# Nanobody substitutions against a KTSC domain-containing protein

Our target is a KTSC domain-containing protein from Mesorhizobium.

Target sequence: MPVQKAAALEPERYTVYCADDRIEVSFWDIEQMKVRAGSNVCQFQSYTSYSNALNFAQKNFGGEGATCSC

Starting nanobody, numbered sequentially along the chain: QVQLVESGGGLVQAGGSLKVSCAASGRSISEYSMAWFRQAPGKEREFVSGIFKGGGTFYADSVKGRFTISRDNTKNTVSLQMDSLKPEDTAVYYCAAHANGNIITLEDEEYDYWGQGTQVTVSS

Backbone model:
Amino acid sequence: MPVQKAAALEPERYTVYCADDRIEVSFWDIEQMKVRAGSNVCQFQSYTSYSNALNFAQKNFGGEGATCSC
Amino acid sequence: QVQLVESGGGLVQAGGSLKVSCAASGRSISEYSMAWFRQAPGKEREFVSGIFKGGGTFYADSVKGRFTISRDNTKNTVSLQMDSLKPEDTAVYYCAAHANGNIITLEDEEYDYWGQGTQVTVSS
């Protein structure tokens, strides 16, 4: 039987998206993002911490609002 | 069902180049996100590179500027051109497919289909 780890204390997920060619961090899932931002949405990594998601966006793309492409 | 088969692995000297390829069958990959992962002995499988159905690419920091992912939907293939190879790149390279072509993630458990891997060995 595999050993189960305790669930994370923060179940919310913050995901880095490319939405309408711009980087955006959001707790919405990709289907919710498509309702607001249209079909031009793709996603990258998710984190349980908003600050970690922002850091990922900054390091990889230059931060929220930076240009990107799906 | 999608079947993925990697090829092109081999032995190469440090500083050299190698291209690995992933041939898909059973279904067109045109609607899939495709990714390469690798696993060195004693290490966890790690993300290398991915490509959305729309063509956008993403690379792990350790390979940026050295590796290039591409897809050819006509041939139903995905390729990884690996330049400036280092001994640290030695691993089994796996091709993976995500059914949602707008998702690339570092989490290997989210990918739906996997190949059996191809060995890349970089000697110093």

Every structure here, and the effect of every sequence change, comes from computer prediction rather than measurement.

## A99E and N102L

We begin in the nanobody's CDR3. A99 makes no lasting target contact, while N102 lies against the target's C42 and forms a backbone hydrogen bond with Q43.

Predicted affinity increases, so this mutant becomes our template, the best design so far. L102 keeps those contacts and adds the target's I30, a natural hydrophobic partner. Since E99 stays clear of the target, leucine is the likelier contributor.

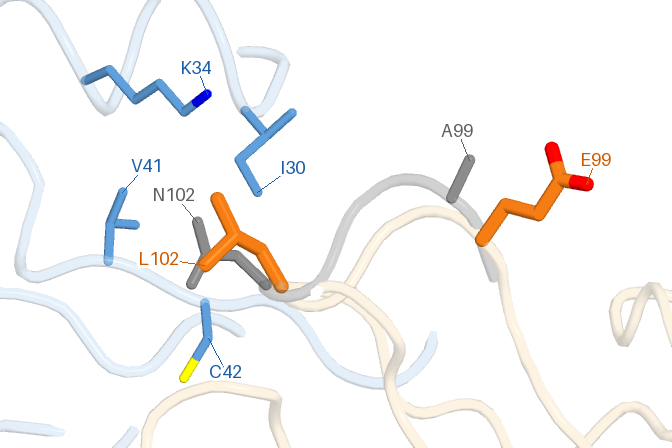
N102L and A99E with target I30, K34, V41 and C42; old side chains are gray, new ones orange and target residues blue. Dashes in these pictures mark polar contacts in a single prediction; the description keeps to bonds found in a majority of the models.

## G54D and I103K

G54, in CDR2, grazes the target's C70, and I103 rests on target Q43.

The mutant scores far below the template, with no reliable binding arrangement. Either new charge could be costly to bury.

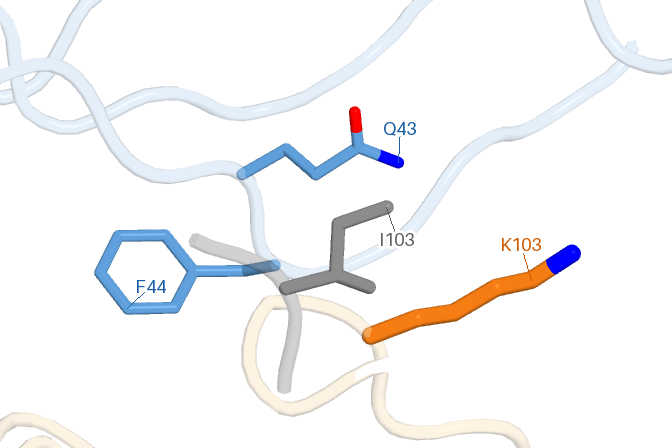
I103K beside target Q43 and F44.

## G56A and I104V

Both positions make backbone hydrogen bonds: G56 with the target's C70, and I104 with its Q43.

The pair is predicted to be helpful, and we carry it forward. A56 now lies against C70 without the hydrogen bond, while V104 keeps its own. Framework D61 gains a salt bridge to target K59, though binder F52 and L102 lose C70 and C42, respectively. The smaller valine or the added methyl may improve the fit.

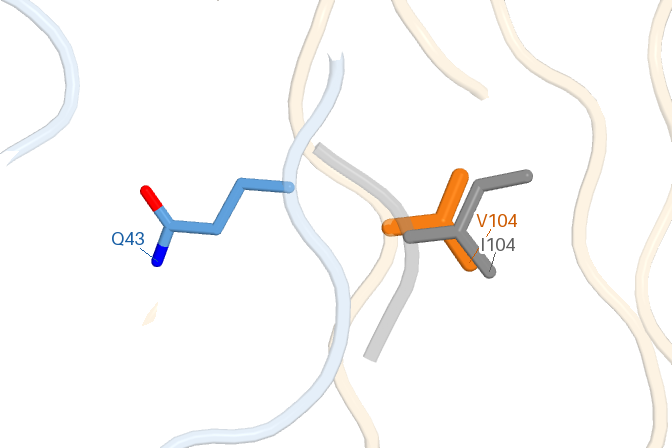
I104V next to target Q43.

## L102M and I103V

The template's L102 touches target I30 and bonds to the Q43 backbone; I103 leans on Q43.

Predicted affinity decreases. Both positions still engage Q43, but methionine trades I30 for C42 and C70, hinting that I30 is the more useful partner.

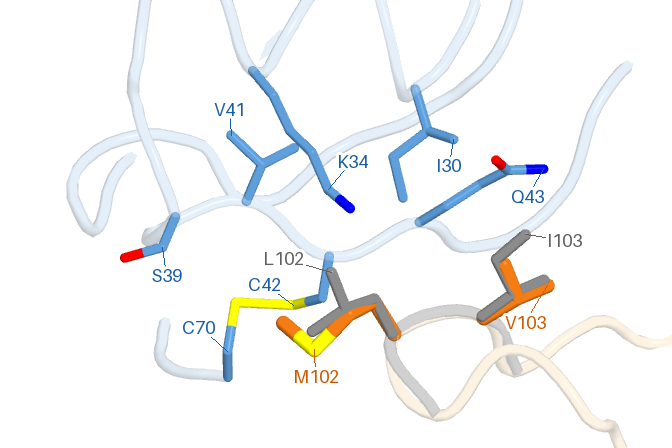
L102M and I103V with target I30, C42, Q43 and C70.

## F58P and L106P

CDR2's F58 sits among the target's F44, F56, N60 and F61. In CDR3, L106 touches target F56 and hydrogen-bonds to Q45 through its backbone.

These substitutions are expected to reduce affinity sharply, and the complex becomes uncertain. Proline restricts the backbone and lacks an amide hydrogen, so it could disrupt either site.

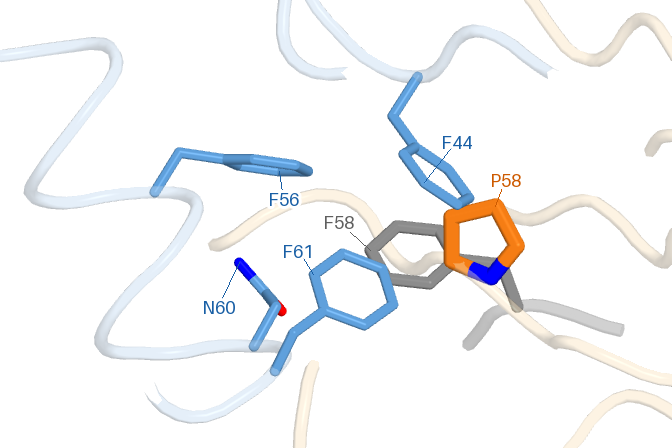
F58P facing target F44, F56, N60 and F61.

## L102R and V104T

L102 and V104 both bond to the target's Q43 backbone, and leucine also reaches I30.

The mutant falls far below the template and has no dependable placement. Arginine seems poorly suited to I30, and threonine makes another hydrophobic position polar.

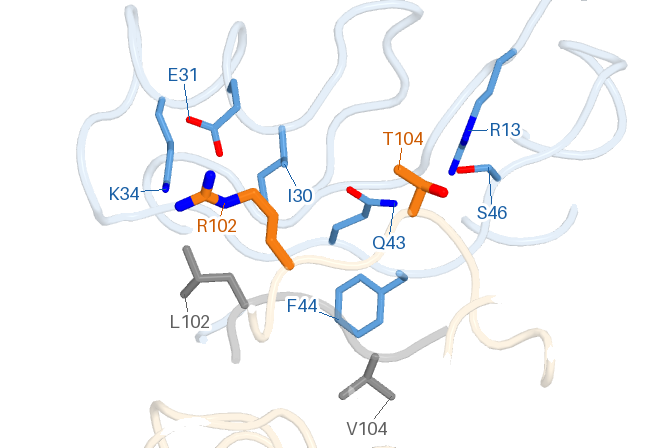
L102R and V104T laid onto the template's pose, near target I30, K34 and Q43.

## F52L, L102I and L106S

CDR2's F52 covers the target's C42, Q43 and F44. L102 meets I30 and Q43, and L106 meets Q45 and F56.

Predicted affinity drops steeply, and no trustworthy pose emerges. Serine gives up a hydrophobic side chain, but the other changes could also be responsible.

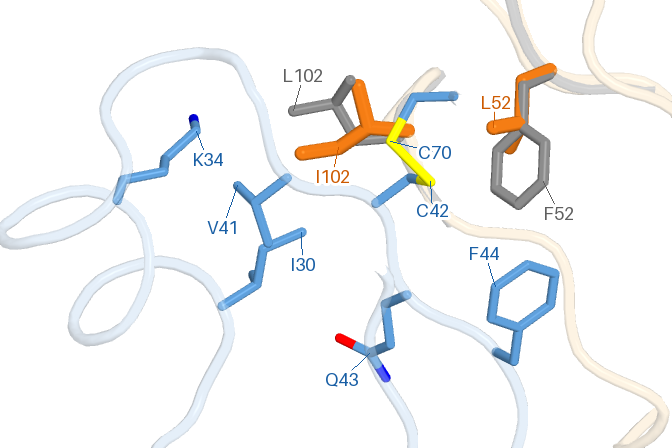
L102I and F52L overlaid on the template's pose, with target I30, C42, Q43 and F44.

## I103V and V104I

Both residues engage target Q43, I103 by close contact and V104 through the backbone.

This swap is predicted to be harmful. The contacts survive, and L102 even regains target C42, so they do not explain the loss.

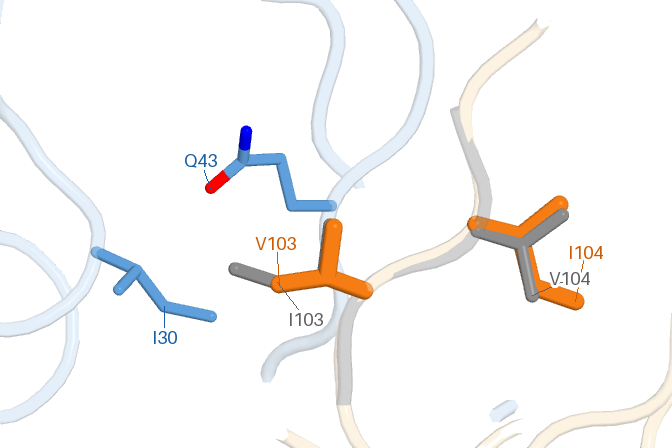
V104I and I103V with target I30 and Q43.

## F52S and F58P

F52 spans target C42 through F44, while F58 contacts F44, F56, N60 and F61.

The mutant scores far below the template, with its docking unresolved. Replacing both rings with such small residues probably removes too much hydrophobic surface.

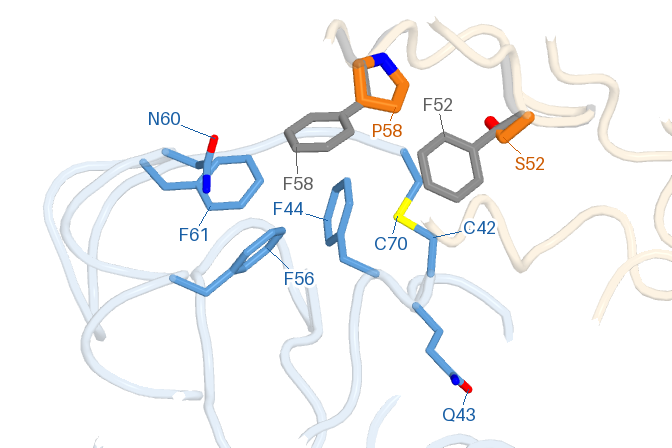
F58P and F52S placed on the template's pose, beside target C42, F44, F56 and F61.

## V104R and T105K

V104 pairs with the target's Q43 backbone, and T105 hydrogen-bonds to Q45.

We see a large fall in predicted affinity and no convincing complex. Long, positive side chains may crowd this closely paired stretch.

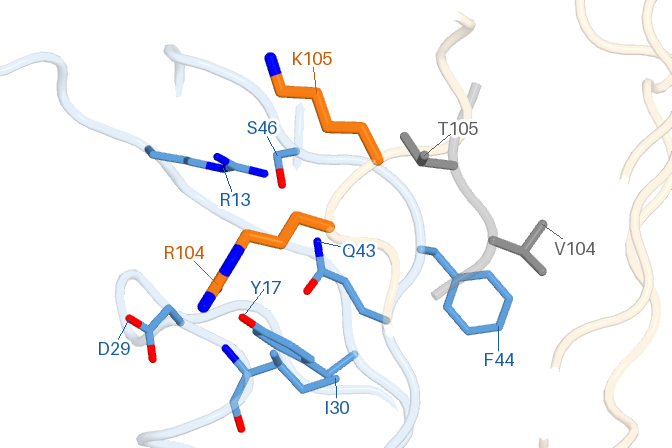
V104R and T105K superimposed on the template's pose, near target R13, Q43 and F44.

## L102N and V104I

Here we restore two starting residues. Both L102 and V104 bond to target Q43, and L102 also touches I30.

The reversal is expected to reduce affinity greatly. The Q43 bonds persist and A56 regains its bond to target C70, but N102 exchanges I30 for C42, and F52 loses Q43. V104I cost less when paired with I103V, which suggests that leucine at 102 matters.

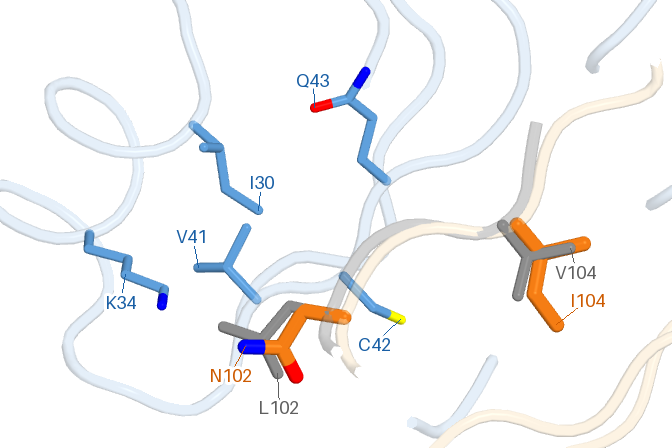
L102N and V104I with target I30, C42 and Q43.

## F52V, G55I and F58L

In CDR2, F52 covers target C42 through F44, G55 has no steady partner, and F58 meets F44, F56, N60 and F61.

Predicted affinity increases greatly, giving us a new template. I55 lies against target S69 and forms a backbone hydrogen bond with C70. V52 only brushes C42 and C70, and L58 keeps all its partners but F44.

Binder A56 now reaches F44 and bonds to C70, while framework K64 bonds to target N60; T105 loses its Q45 bond. Smaller hydrophobic residues may let CDR2 settle against the target's C-terminus, though we cannot credit any one substitution.

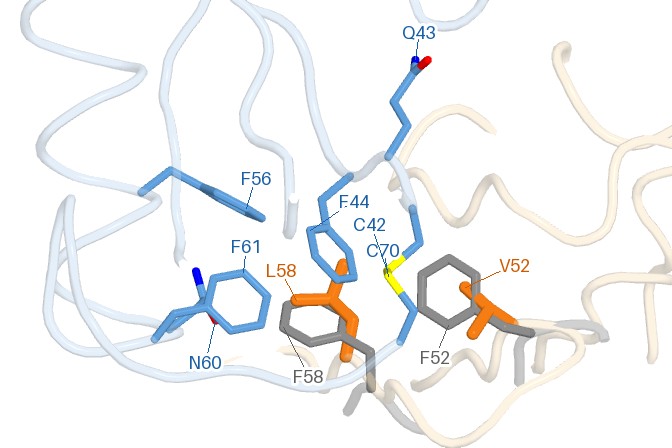
F58L and F52V with target C42, F44, F56, F61 and C70.

## L102M and T105R

L102 still holds target I30 and Q43, whereas T105 now only skims F44 and Q45.

The mutant scores below the template. R105 gains a salt bridge to target E12 and hydrogen bonds to Q45 and S46, but binder E107 sits near E12's like charge. M102 shifts to V41, C42 and C70, and both it and I103 lose I30. Those costs may outweigh the new bonds.

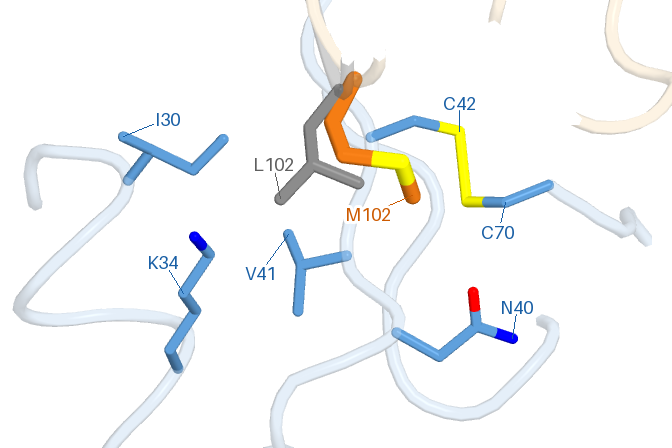
L102M among target I30, V41, C42 and C70.

## G54Q, N100D and T105R

All three contacts are light: G54 with target C70, N100 with I30, and T105 with F44 and Q45.

The combination is predicted to be very harmful, leaving the binding mode unclear. R105 gave a defined complex with L102M, so suspicion falls on losing glycine's flexibility or placing a charge near I30.

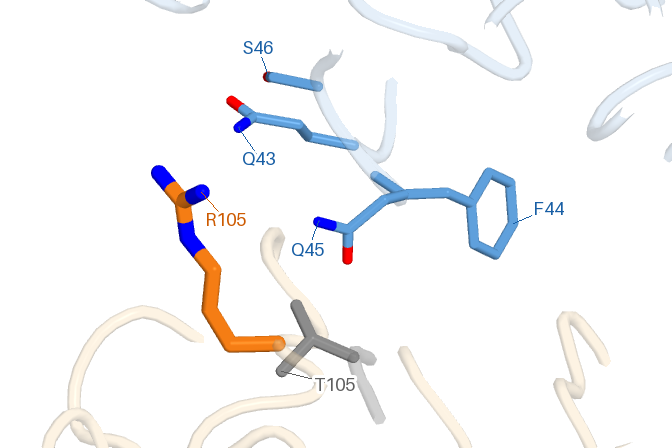
T105R beside target Q43, F44, Q45 and S46.

## V104H and E107A

V104 bonds to the target's Q43 backbone; E107 touches and hydrogen-bonds to Q45.

Predicted affinity plunges, and the nanobody finds no clear position. Histidine may be too bulky, and alanine cannot supply glutamate's side-chain hydrogen bond.

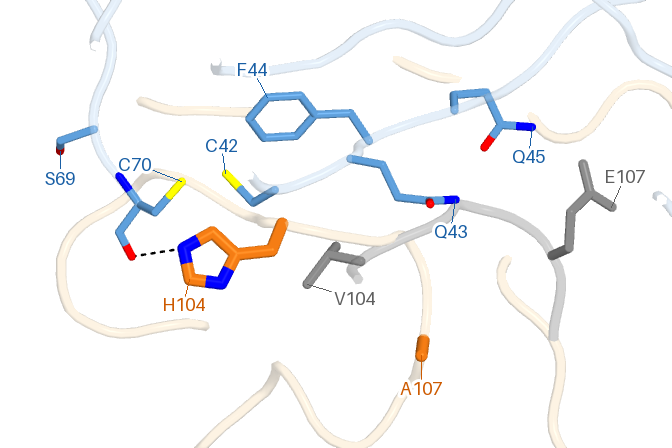
V104H and E107A with target Q43, F44 and Q45.

## V52T, A56T and T105D

V52 brushes target C42 and C70, A56 touches F44 and bonds to C70, and T105 skims F44 and Q45.

This mutant lands far below the template. Both new threonines hydrogen-bond to the target's S69 backbone, while D105 remains peripheral. However, positions 55 and 56 lose their backbone bonds to C70, I55 leaves S69, and I103 leaves I30. The new bonds appear to be poor replacements.

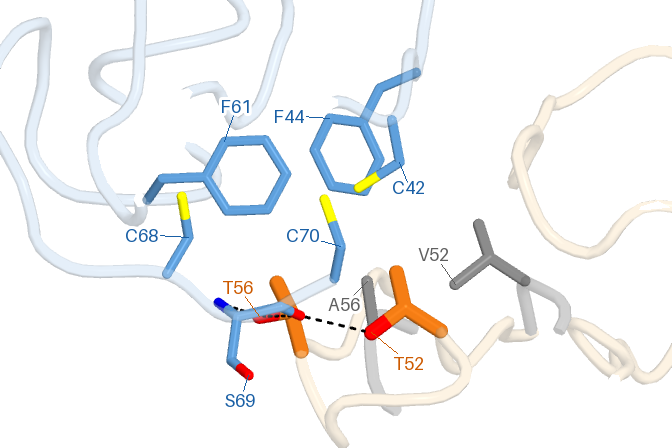
A56T and V52T with target C42, F44, F61, S69 and C70.

## I103L and L106I

I103 contacts target I30 and Q43; L106 lies against Q45 and bonds to it through the backbone.

These isomer swaps are expected to reduce affinity substantially. I106 keeps its contacts and T105 regains its Q45 bond, but L103 loses I30, and L58 loses target F61. Side-chain branching seems to matter even at equal size.

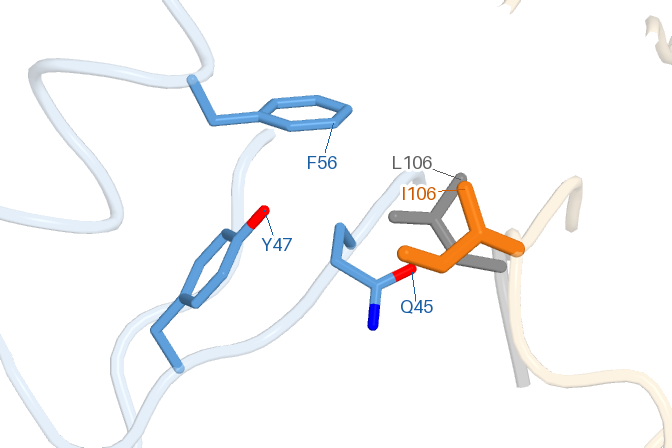
L106I near target Q45, Y47 and F56.

## L58H and T105A

L58 nestles against the target's F56, N60 and F61, while T105 has only glancing contact with F44 and Q45.

Predicted affinity decreases sharply, with no credible docking. Polar histidine in that aromatic patch is the likelier cause.

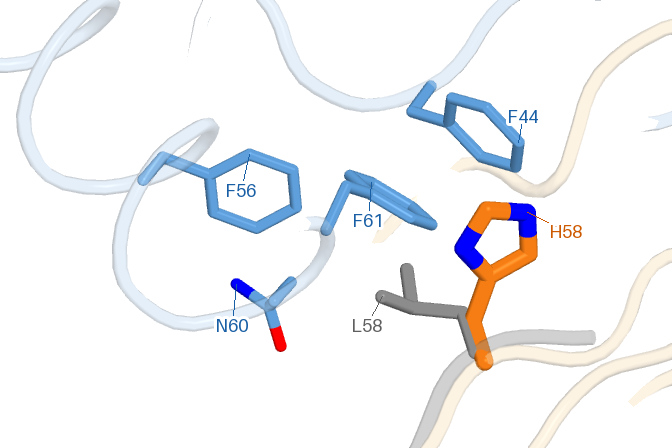
L58H laid onto the template's pose, facing target F44, F56, N60 and F61.

## G54S and A56I

G54 grazes target C70, and A56 contacts F44 and C70, bonding to the latter's backbone.

The mutant scores far below the template. S54 has no stable partner, while I56 spreads across target C18, F44, F61, S69 and C70. Yet both backbone bonds to C70 disappear, and L58 loses F61. As with threonine, extra bulk at 56 may displace the loop.

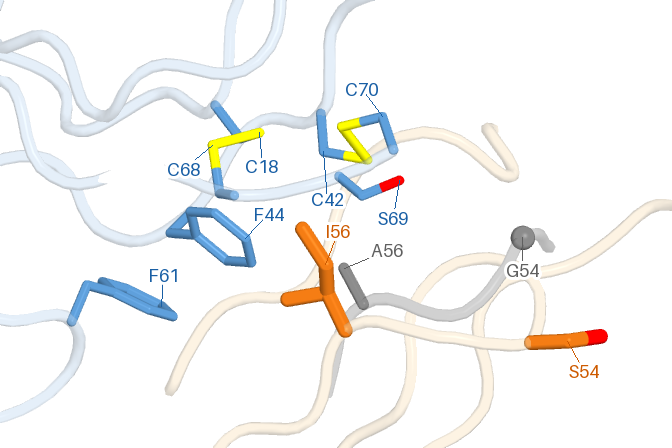
A56I and G54S with target C18, F44, F61, S69 and C70.

## What this target wants

The best design overall combines F52V, G55I, G56A, F58L, A99E, N102L and I104V. It scores far above the starting nanobody and has a confidently predicted interface.

Final sequence: QVQLVESGGGLVQAGGSLKVSCAASGRSISEYSMAWFRQAPGKEREFVSGIVKGIATLYADSVKGRFTISRDNTKNTVSLQMDSLKPEDTAVYYCAAHENGLIVTLEDEEYDYWGQGTQVTVSS

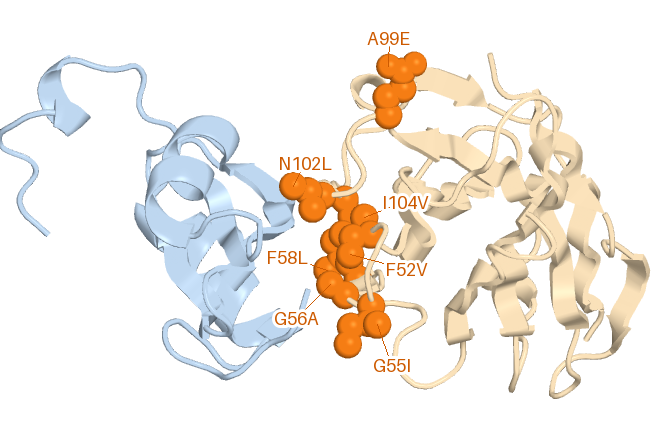
The final complex, with the target pale blue, the nanobody pale orange and side chains that differ from the start as orange spheres.

In CDR2, the predictions favor isoleucine at 55 and a small alanine at 56, both bonded to the target's C70 backbone. Hydrophobic L58 fits against target F56 and F61, with compact V52 and flexible G54 completing the loop. Framework D61 and K64 supply charged partners for target K59 and N60.

In CDR3, they favor hydrophobic L102 and I103 against target I30, with L102 and small V104 bonded to the Q43 backbone. L106 and the hydrogen-bonding E107 hold target Q45.

Because substitutions always came in groups, these preferences are inferences. They argue against charged or polar residues at binder positions 102 to 104, proline or histidine at 58, bulk at 56, and replacing G54. Above all, the predictions favor keeping the backbone pairing and hydrophobic fit over adding contacts at their expense.